# Designing a minibinder for a Roizmanbacteria protein

How can a small helical protein cover an oily patch when that patch also contains exposed backbone and is bordered by lysines? Nonpolar surfaces need a close fit, buried polar groups need hydrogen-bond partners, and charges need compatible neighbors. Such is the site on UPF0102 protein ENW57_01720 from Candidatus Roizmanbacteria, which our 69-residue, four-helix binder approaches. The structures and binding outcomes here are all predictions, with no laboratory measurement behind them.

Target sequence: MGFHKLEVGKTGEEIATKFLKSRGFQILARNFRTNFGELDIVAQKENKISFVEVKTRIGLTKGKPYEAVNKGKLNRLKKAVNYYLLNNNCKDVKLSFDVVSIVLNDSLKPEKIDYFQGMEI

Starting binder: MSLYERAIRALTRLIRKTKDPEARRELRRIRRIVRRNPRNRSEIYYMNVMLKAVQAGGAAALKFLEELA

Modelled complex:
Amino acid sequence: MGFHKLEVGKTGEEIATKFLKSRGFQILARNFRTNFGELDIVAQKENKISFVEVKTRIGLTKGKPYEAVNKGKLNRLKKAVNYYLLNNNCKDVKLSFDVVSIVLNDSLKPEKIDYFQGMEI
Amino acid sequence: MSLYERAIRALTRLIRKTKDPEARRELRRIRRIVRRNPRNRSEIYYMNVMLKAVQAGGAAALKFLEELA
């Protein structure tokens, strides 16, 4: 399945975009890329901006997918978030880092969507 | 260095640089929560810790993200 990663990723992002919109989010950016890192989706709902990572895989296993963030990408995410904040005035908004986890079937249709919202402290 | 150790070090440095008492109090609260969960290895968790620190610390906290990136 490695040879389909670009198509799987683009399909997952489209599904995540529609999912977030259905939950009342406005999409501020998609594929926000910098020389230092990238953000999949930046979304806003009311007074909250969510930086959303989309994780997509093809799998029909009976086991539940675990909600692991790709551990090797933290520094890229930090750089992209920092760049966004420096270049966009985000005064008086709550900030959140979220994950949308998508499992596709073999026809690239969504089998499962999980949404992990950021920590409430 | 683990994500935990990096987060604690960065929060401690940010607390020292933060002059506003309310901001410093919130940053210390965040650090206390992180200290209670030293085995947490979730990148999502630590990214959100960093975002909460930015919300509390303003301009100084933006440099905190830069220094860790």
């Amino acid at each position: 399945m490695g040879f389909h990663k670009l198509e799987v990723g683009k399909t997952g992002e489209e599904i995540a975009t529609k999912f977030l919109k259905s939950r009342g989010f406005q999409i501020l950016a998609r594929n926000f890329r910098t020389n230092f890192g990238e953000l999949d989706i930046v979304a806003q709902k009311e007074n909250k901006i969510s930086f959303v990572e989309v994780k997509t895989r093809i799998g029909l296993t009976k086991g539940k997918p675990y909600e692991a963030v790709n551990k090797g990408k933290l520094n890229r995410l930090k750089k992209a978030v920092n760049y966004y904040l420096l270049n966009n005035n985000c005064k008086d908004v709550k900030l959140s880092f979220d994950v949308v986890s998508i499992v596709l079937n073999d026809s690239l249709k969504p089998e499962k969507i999980d949404y992990f919202q950021g920590m409430e402290i | 260095m683990s994500l935990y150790e990096r987060a604690i070090r960065a929060l401690t440095r940010l607390i020292r640089k933060t002059k506003d008492p309310e901001a410093r109090r919130e940053l210390r609260r965040i650090r206390r929560i992180v200290r209670r969960n030293p085995r947490n290895r979730s990148e999502i968790y630590y990214m959100n810790v960093m975002l909460k620190a930015v919300q509390a610390g303003g301009a100084a906290a933006l440099k905190f993200l830069e220094e860790l990136a």

Mutations are always in the binder, and each design is built on, and compared with, the best design so far.

## Design 1: I44T+L65F

Problem: I44, in helix 3, touches the target's V69, F97 and V99, while L65, in helix 4, meets its N82. Is I44T+L65F a predicted improvement or a regression?

Solution: An improvement, and both mutations carry forward. T44 keeps only F97, and F65 just grazes the target's K78. However, binder M50 gains target L77 and binder V54 gains target L95. Helix 3 may be better seated, though neither mutation can take the credit alone.

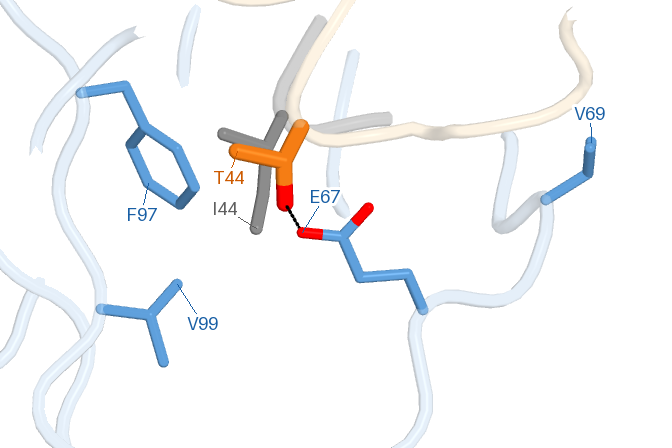
I44T near target E67, V69, F97 and V99, with the old side chain gray, the new one orange and the target's residues blue. The close-ups each come from a single predicted structure, whose polar contacts are dashed; only those that persist from model to model count as bonds in the text.

## Design 2: Q55V+L68Y

Problem: Q55, in helix 3, lies against target K94 and L95 and hydrogen-bonds to the L95 backbone. L68, in the tail, touches target L74. Any predicted binding penalty from Q55V+L68Y?

Solution: Yes, a large one. V55 only brushes L95, and Y68 finds no lasting partner. Valine's side chain cannot hydrogen-bond, so the strand probably loses an anchor.

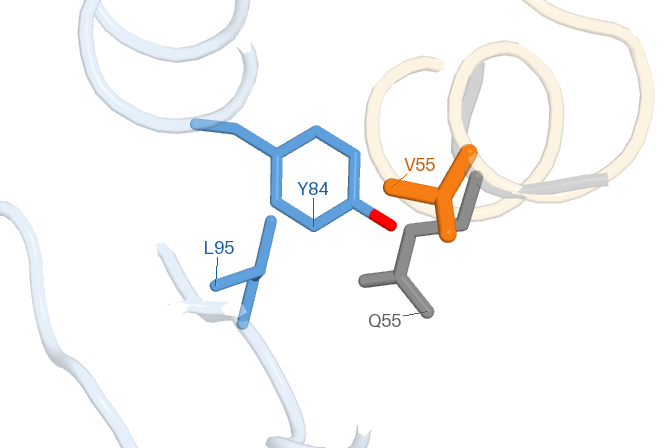
Q55V beside target Y84 and L95, with the old binder laid onto the new pose.

## Design 3: R29I+N48M

Problem: R29, in helix 2, hydrogen-bonds to the backbone of target I121. N48, in helix 3, rests against target F97 and bonds to its backbone. Is predicted binding lost with R29I+N48M?

Solution: Yes, it declines sharply, and the binder cannot be placed reliably. Both replacements are nonpolar, so losing those two hydrogen bonds is a plausible cause.

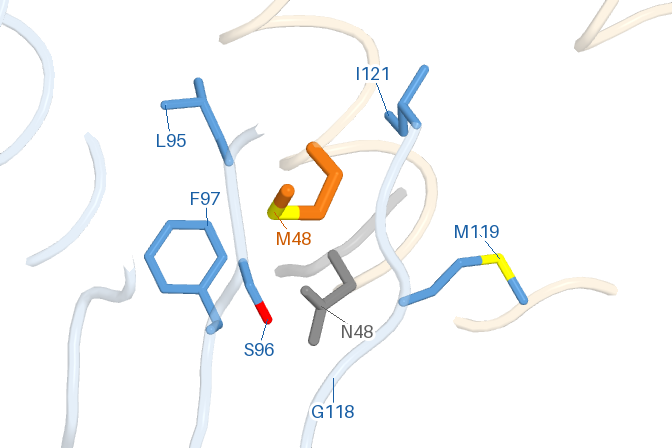
N48M among target L95, S96, F97, G118, M119 and I121.

## Design 4: I30L+L68R

Problem: I30, in helix 2, skims target I121, and L68 touches target L74. Does I30L+L68R improve or worsen modelled binding?

Solution: It worsens it greatly. L30 makes fuller contact with I121, but R68 has no stable partner, and binder M50 and V54 lose target L77 and L95. An added positive charge may be unwelcome near the target's lysines.

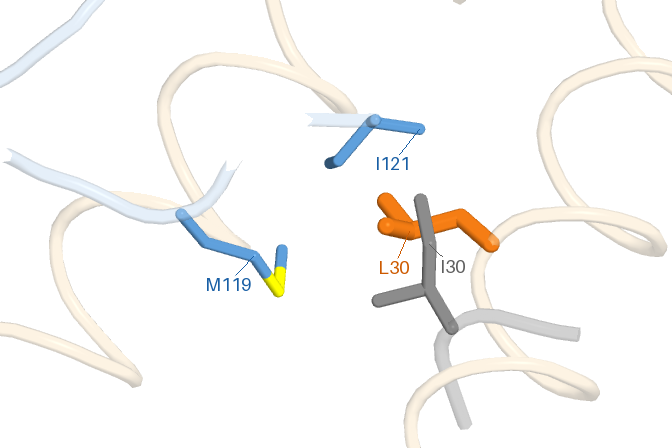
I30L beside target M119 and I121.

## Design 5: R6Q+E43D+A59V

Problem: R6, in helix 1, makes no consistent contact. E43, in helix 3, skims the target's A68, V69, N70, K73 and L74. A59, in helix 4, touches target L85. Is a binding penalty expected from R6Q+E43D+A59V?

Solution: None; the predicted bonus is large, and all three carry forward. Q6 stays unengaged, D43 settles against L74, and V59 reaches both L85 and L86. Binder M47 trades target K73 and L77 for K78 and V81. Better coverage of the leucines and less positive charge facing a lysine-rich site could both help, but their shares cannot be separated.

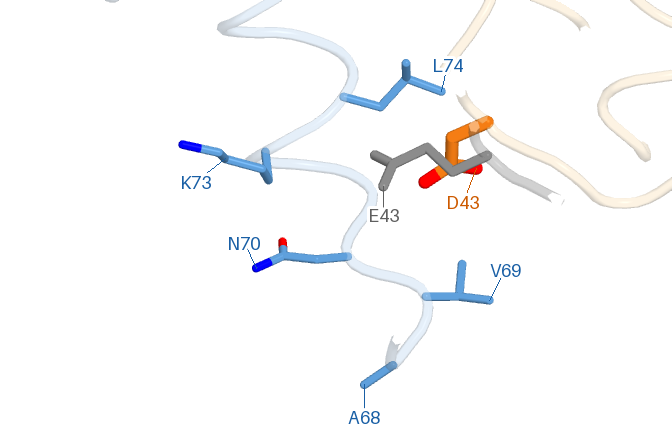
E43D near target A68, V69, N70, K73 and L74.

## Design 6: K52L+L62I

Problem: K52, in helix 3, lies against target I121. L62, in helix 4, spans target N82, L85 and L86. Does K52L+L62I cost computed binding?

Solution: Yes, heavily. L52 loses steady contact, I62 keeps only N82, and binder R29 loses its hydrogen bond. Lysine's long carbon chain may supply needed reach, while leucine's shape may suit position 62 better than its isomer's.

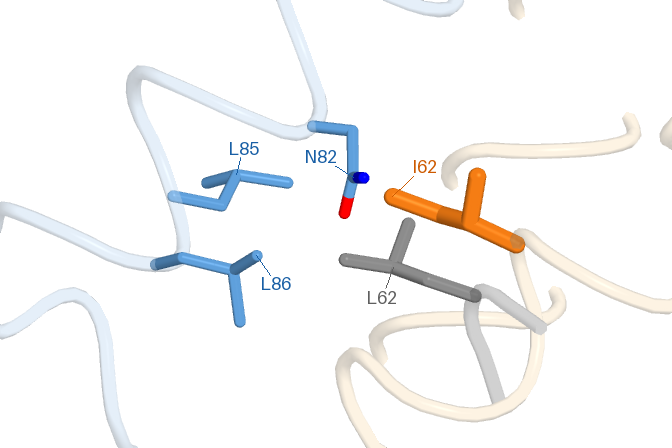
L62I facing target N82, L85 and L86.

## Design 7: D43E+V54M

Problem: In helix 3, D43 touches target L74 and V54 touches target L95. Is D43E+V54M a step forward or back in predicted binding?

Solution: A long step back. E43 loses its hold on L74, M54 only grazes L95, and binder Q55's hydrogen bond shifts from the backbone of L95 to that of target V93. The longer side chains may disturb the helix's seating.

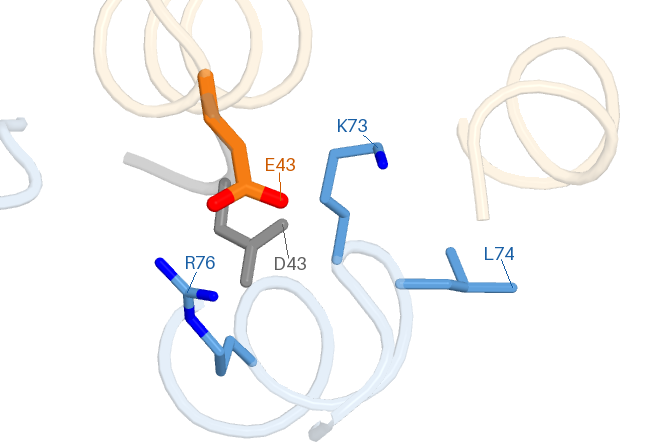
D43E near target K73, L74 and R76.

## Design 8: D43N+K52I+L62M

Problem: D43 meets target L74, K52 meets target I121, and L62 covers target N82, L85 and L86. Any modelled penalty from D43N+K52I+L62M?

Solution: Yes, a severe one, with no trustworthy arrangement of the complex. Two charges vanish and three separate contact points change together, so the cause stays unresolved.

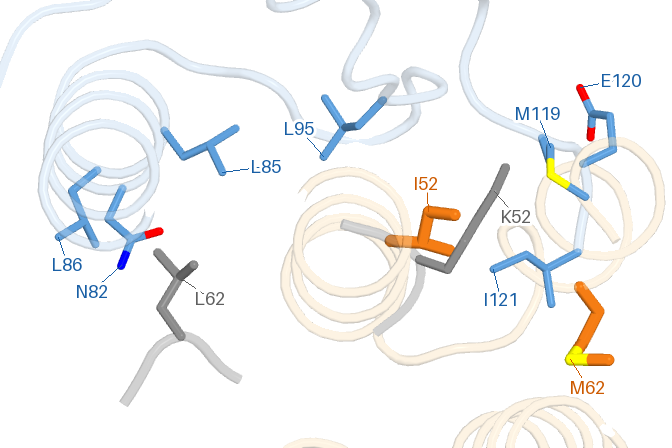
K52I and L62M near target N82, L85, L86, L95, M119, E120 and I121, with the variant laid onto the earlier design's pose.

## Design 9: D43G+F65Y+E66H

Problem: D43 touches target L74, while F65 and the tail residue E66 hydrogen-bond through their backbones to target K78. Is predicted binding lost with D43G+F65Y+E66H?

Solution: Yes, it falls steeply. G43 and Y65 make only glancing contact, H66 meets target K79, and the backbone bonds to K78 disappear, including one from binder L68. Glycine may loosen helix 3, and replacing E66 removes a negative charge near lysines.

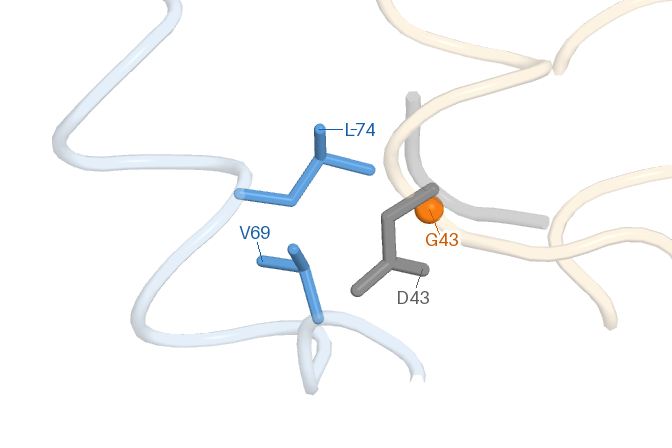
D43G beside target V69 and L74.

## Design 10: L3F+M47Q+Q55R

Problem: L3, in helix 1, touches target L74. M47, in helix 3, nestles among target L74, K78, V81 and F97, and Q55 bonds to the target's L95 backbone. Is L3F+M47Q+Q55R a computed improvement or a regression?

Solution: A major regression, leaving the binder's position uncertain. A polar amide in methionine's oily surroundings is one suspect, though the bulkier F3 and charged R55 could also contribute.

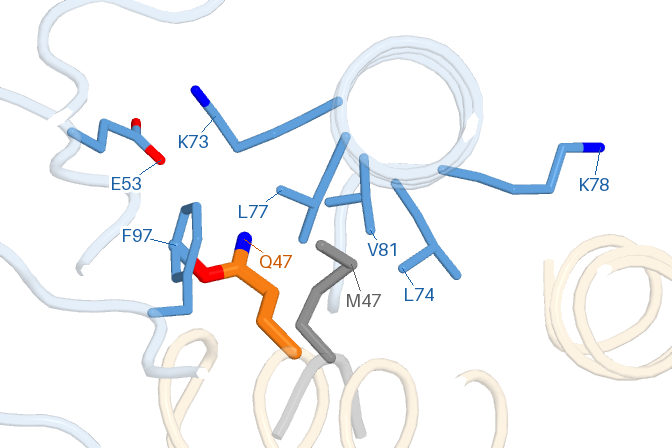
M47Q among target E53, K73, L74, L77, K78, V81 and F97.

## Design 11: L51I+L68E

Problem: Binder L51, in helix 3, contacts target F51, L95, S96 and F97. The backbone of L68 bonds to target K78. Does L51I+L68E carry a predicted penalty?

Solution: Yes, a large one. I51 keeps only F51 and L95, E68 disengages, and binder V54 and Q55 lose their contact and hydrogen bond, respectively, with L95. Isoleucine branches closer to the backbone, which may unsettle the helix against the strand.

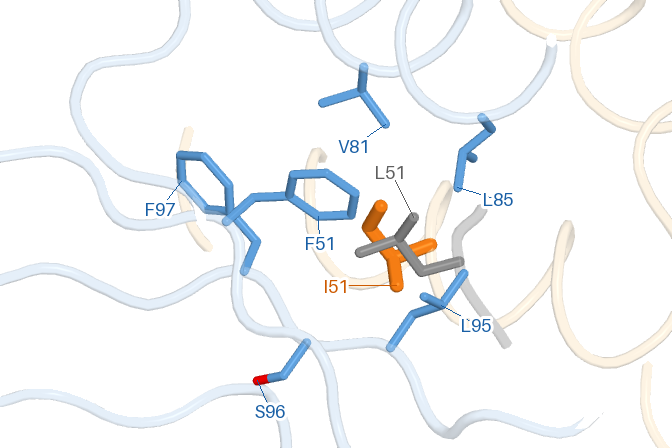
L51I among target F51, V81, L85, L95, S96 and F97.

## Design 12: V54I+V59I+E67Y

Problem: V54 touches target L95, V59 touches target L85 and L86, and E67, in the tail, brushes target K78. Is modelled binding lost with V54I+V59I+E67Y?

Solution: Yes, it drops greatly. I54 adds L85 and Y67 meets target L74, but I59 loses L86, binder L62 loses L85, and binder M47 loses target K78 and V81. The extra bulk seems to displace existing contacts.

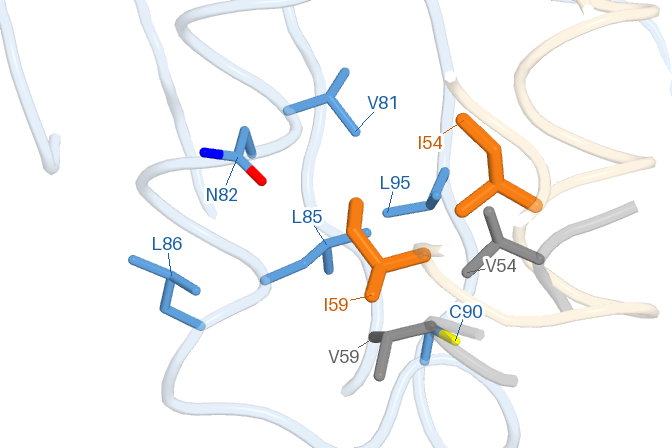
V59I and V54I near target V81, N82, L85, L86, C90 and L95.

## Design 13: N48R+L51Q

Problem: N48 bonds to the target's F97 backbone, and one helical turn away L51 covers target F51, L95, S96 and F97. Is N48R+L51Q expected to improve binding or set it back?

Solution: It sets it far back, and no dependable pose emerges. Arginine is probably too long to replace asparagine's bond, and glutamine brings polarity into a largely nonpolar patch.

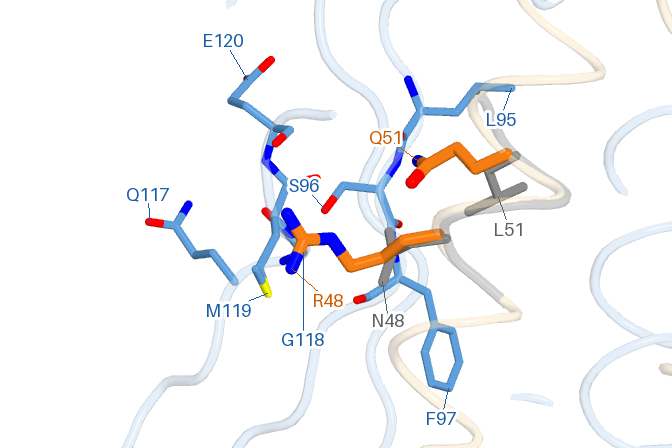
L51Q and N48R near target L95, S96, F97, Q117, G118, M119 and E120, with the variant laid onto the earlier design's pose.

## Design 14: L51I+K52Q

Problem: L51 sits against target F51, L95, S96 and F97, and K52 against target I121. Any computed penalty from L51I+K52Q?

Solution: Yes, a heavy one. Q52 still reaches I121, but I51 misses target F51 and binder V54 loses L95. With small gains elsewhere, the contacts do not explain so large a drop.

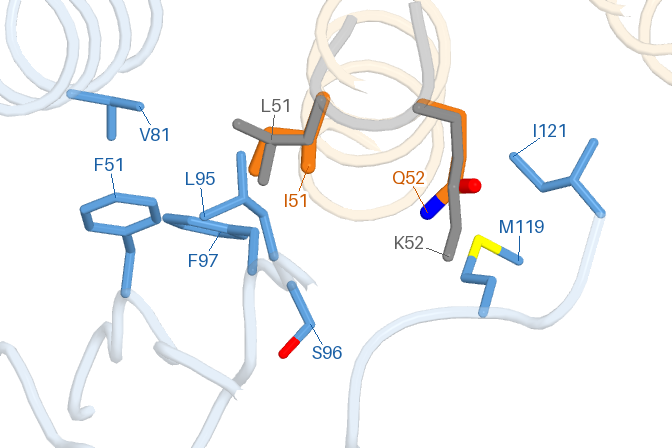
L51I and K52Q among target F51, V81, L95, S96, F97, M119 and I121.

## Design 15: R29S+T44S+F65K

Problem: R29 bonds to the target's I121 backbone, T44 touches target F97, and F65's backbone bonds to target K78. Is predicted binding lost with R29S+T44S+F65K?

Solution: Yes, it declines sharply, and the docking becomes unreliable. S29 probably cannot reach as arginine does, S44 lacks threonine's methyl group, and K65 may repel K78.

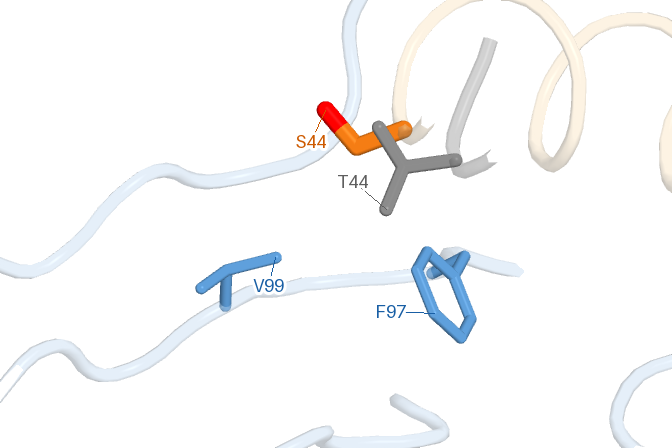
T44S beside target F97 and V99.

## Design 16: D43E+L51I

Problem: D43 touches target L74, and L51 touches target F51, L95, S96 and F97. Is D43E+L51I a predicted improvement or a regression?

Solution: A large regression, although both new side chains keep the same partners. Only binder V54's contact with L95 disappears, as in every design containing L51I. That suggests a subtle misfit, but the contacts leave the size of the loss unexplained.

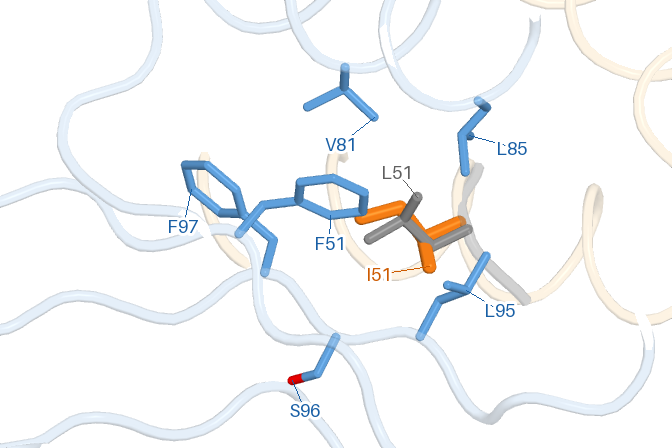
L51I surrounded by target F51, V81, L85, L95, S96 and F97.

## What this target wants

The overall best is design 5, carrying R6Q+E43D+I44T+A59V+L65F. It is predicted to bind far better than the starting binder, through a confidently modelled interface.

Final binder: MSLYEQAIRALTRLIRKTKDPEARRELRRIRRIVRRNPRNRSDTYYMNVMLKAVQAGGVAALKFFEELA

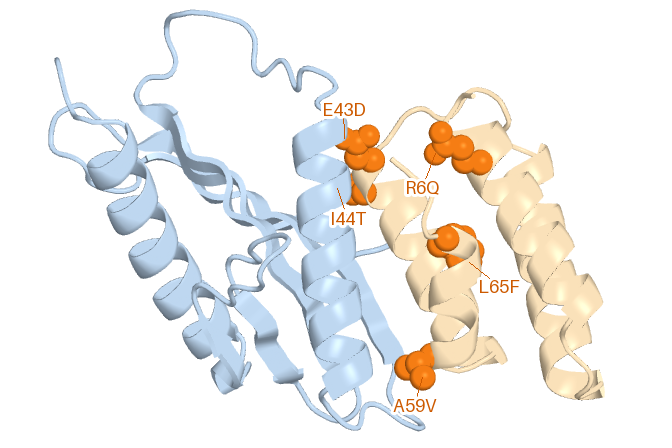
The whole final complex, with the target pale blue, the binder pale orange and the side chains that differ from the start as orange spheres.

Every mutation arrives in company, so preferences at single positions remain inferences. The predictions favor a nonpolar core on the binder's helix 3: methionine at 47 among target L74, V81 and F97, leucine at 51 against the strand from L95 to F97, and compact valine at 54. In helix 4, they favor valine at 59 and leucine at 62 over target L85 and L86.

Around that core, they favor binder R29, N48 and Q55 for hydrogen bonds to the target's backbone, short D43 and T44, and long K52 beside target I121. Binder F65, E66 and L68 hold target K78 through their backbones.

The predictions argue against polar residues at binder positions 47 and 51, extra bulk at 54 and 59, added positive charge near K78, and removal of the hydrogen-bonding side chains. They also advise against treating leucine and isoleucine as interchangeable at 51 and 62.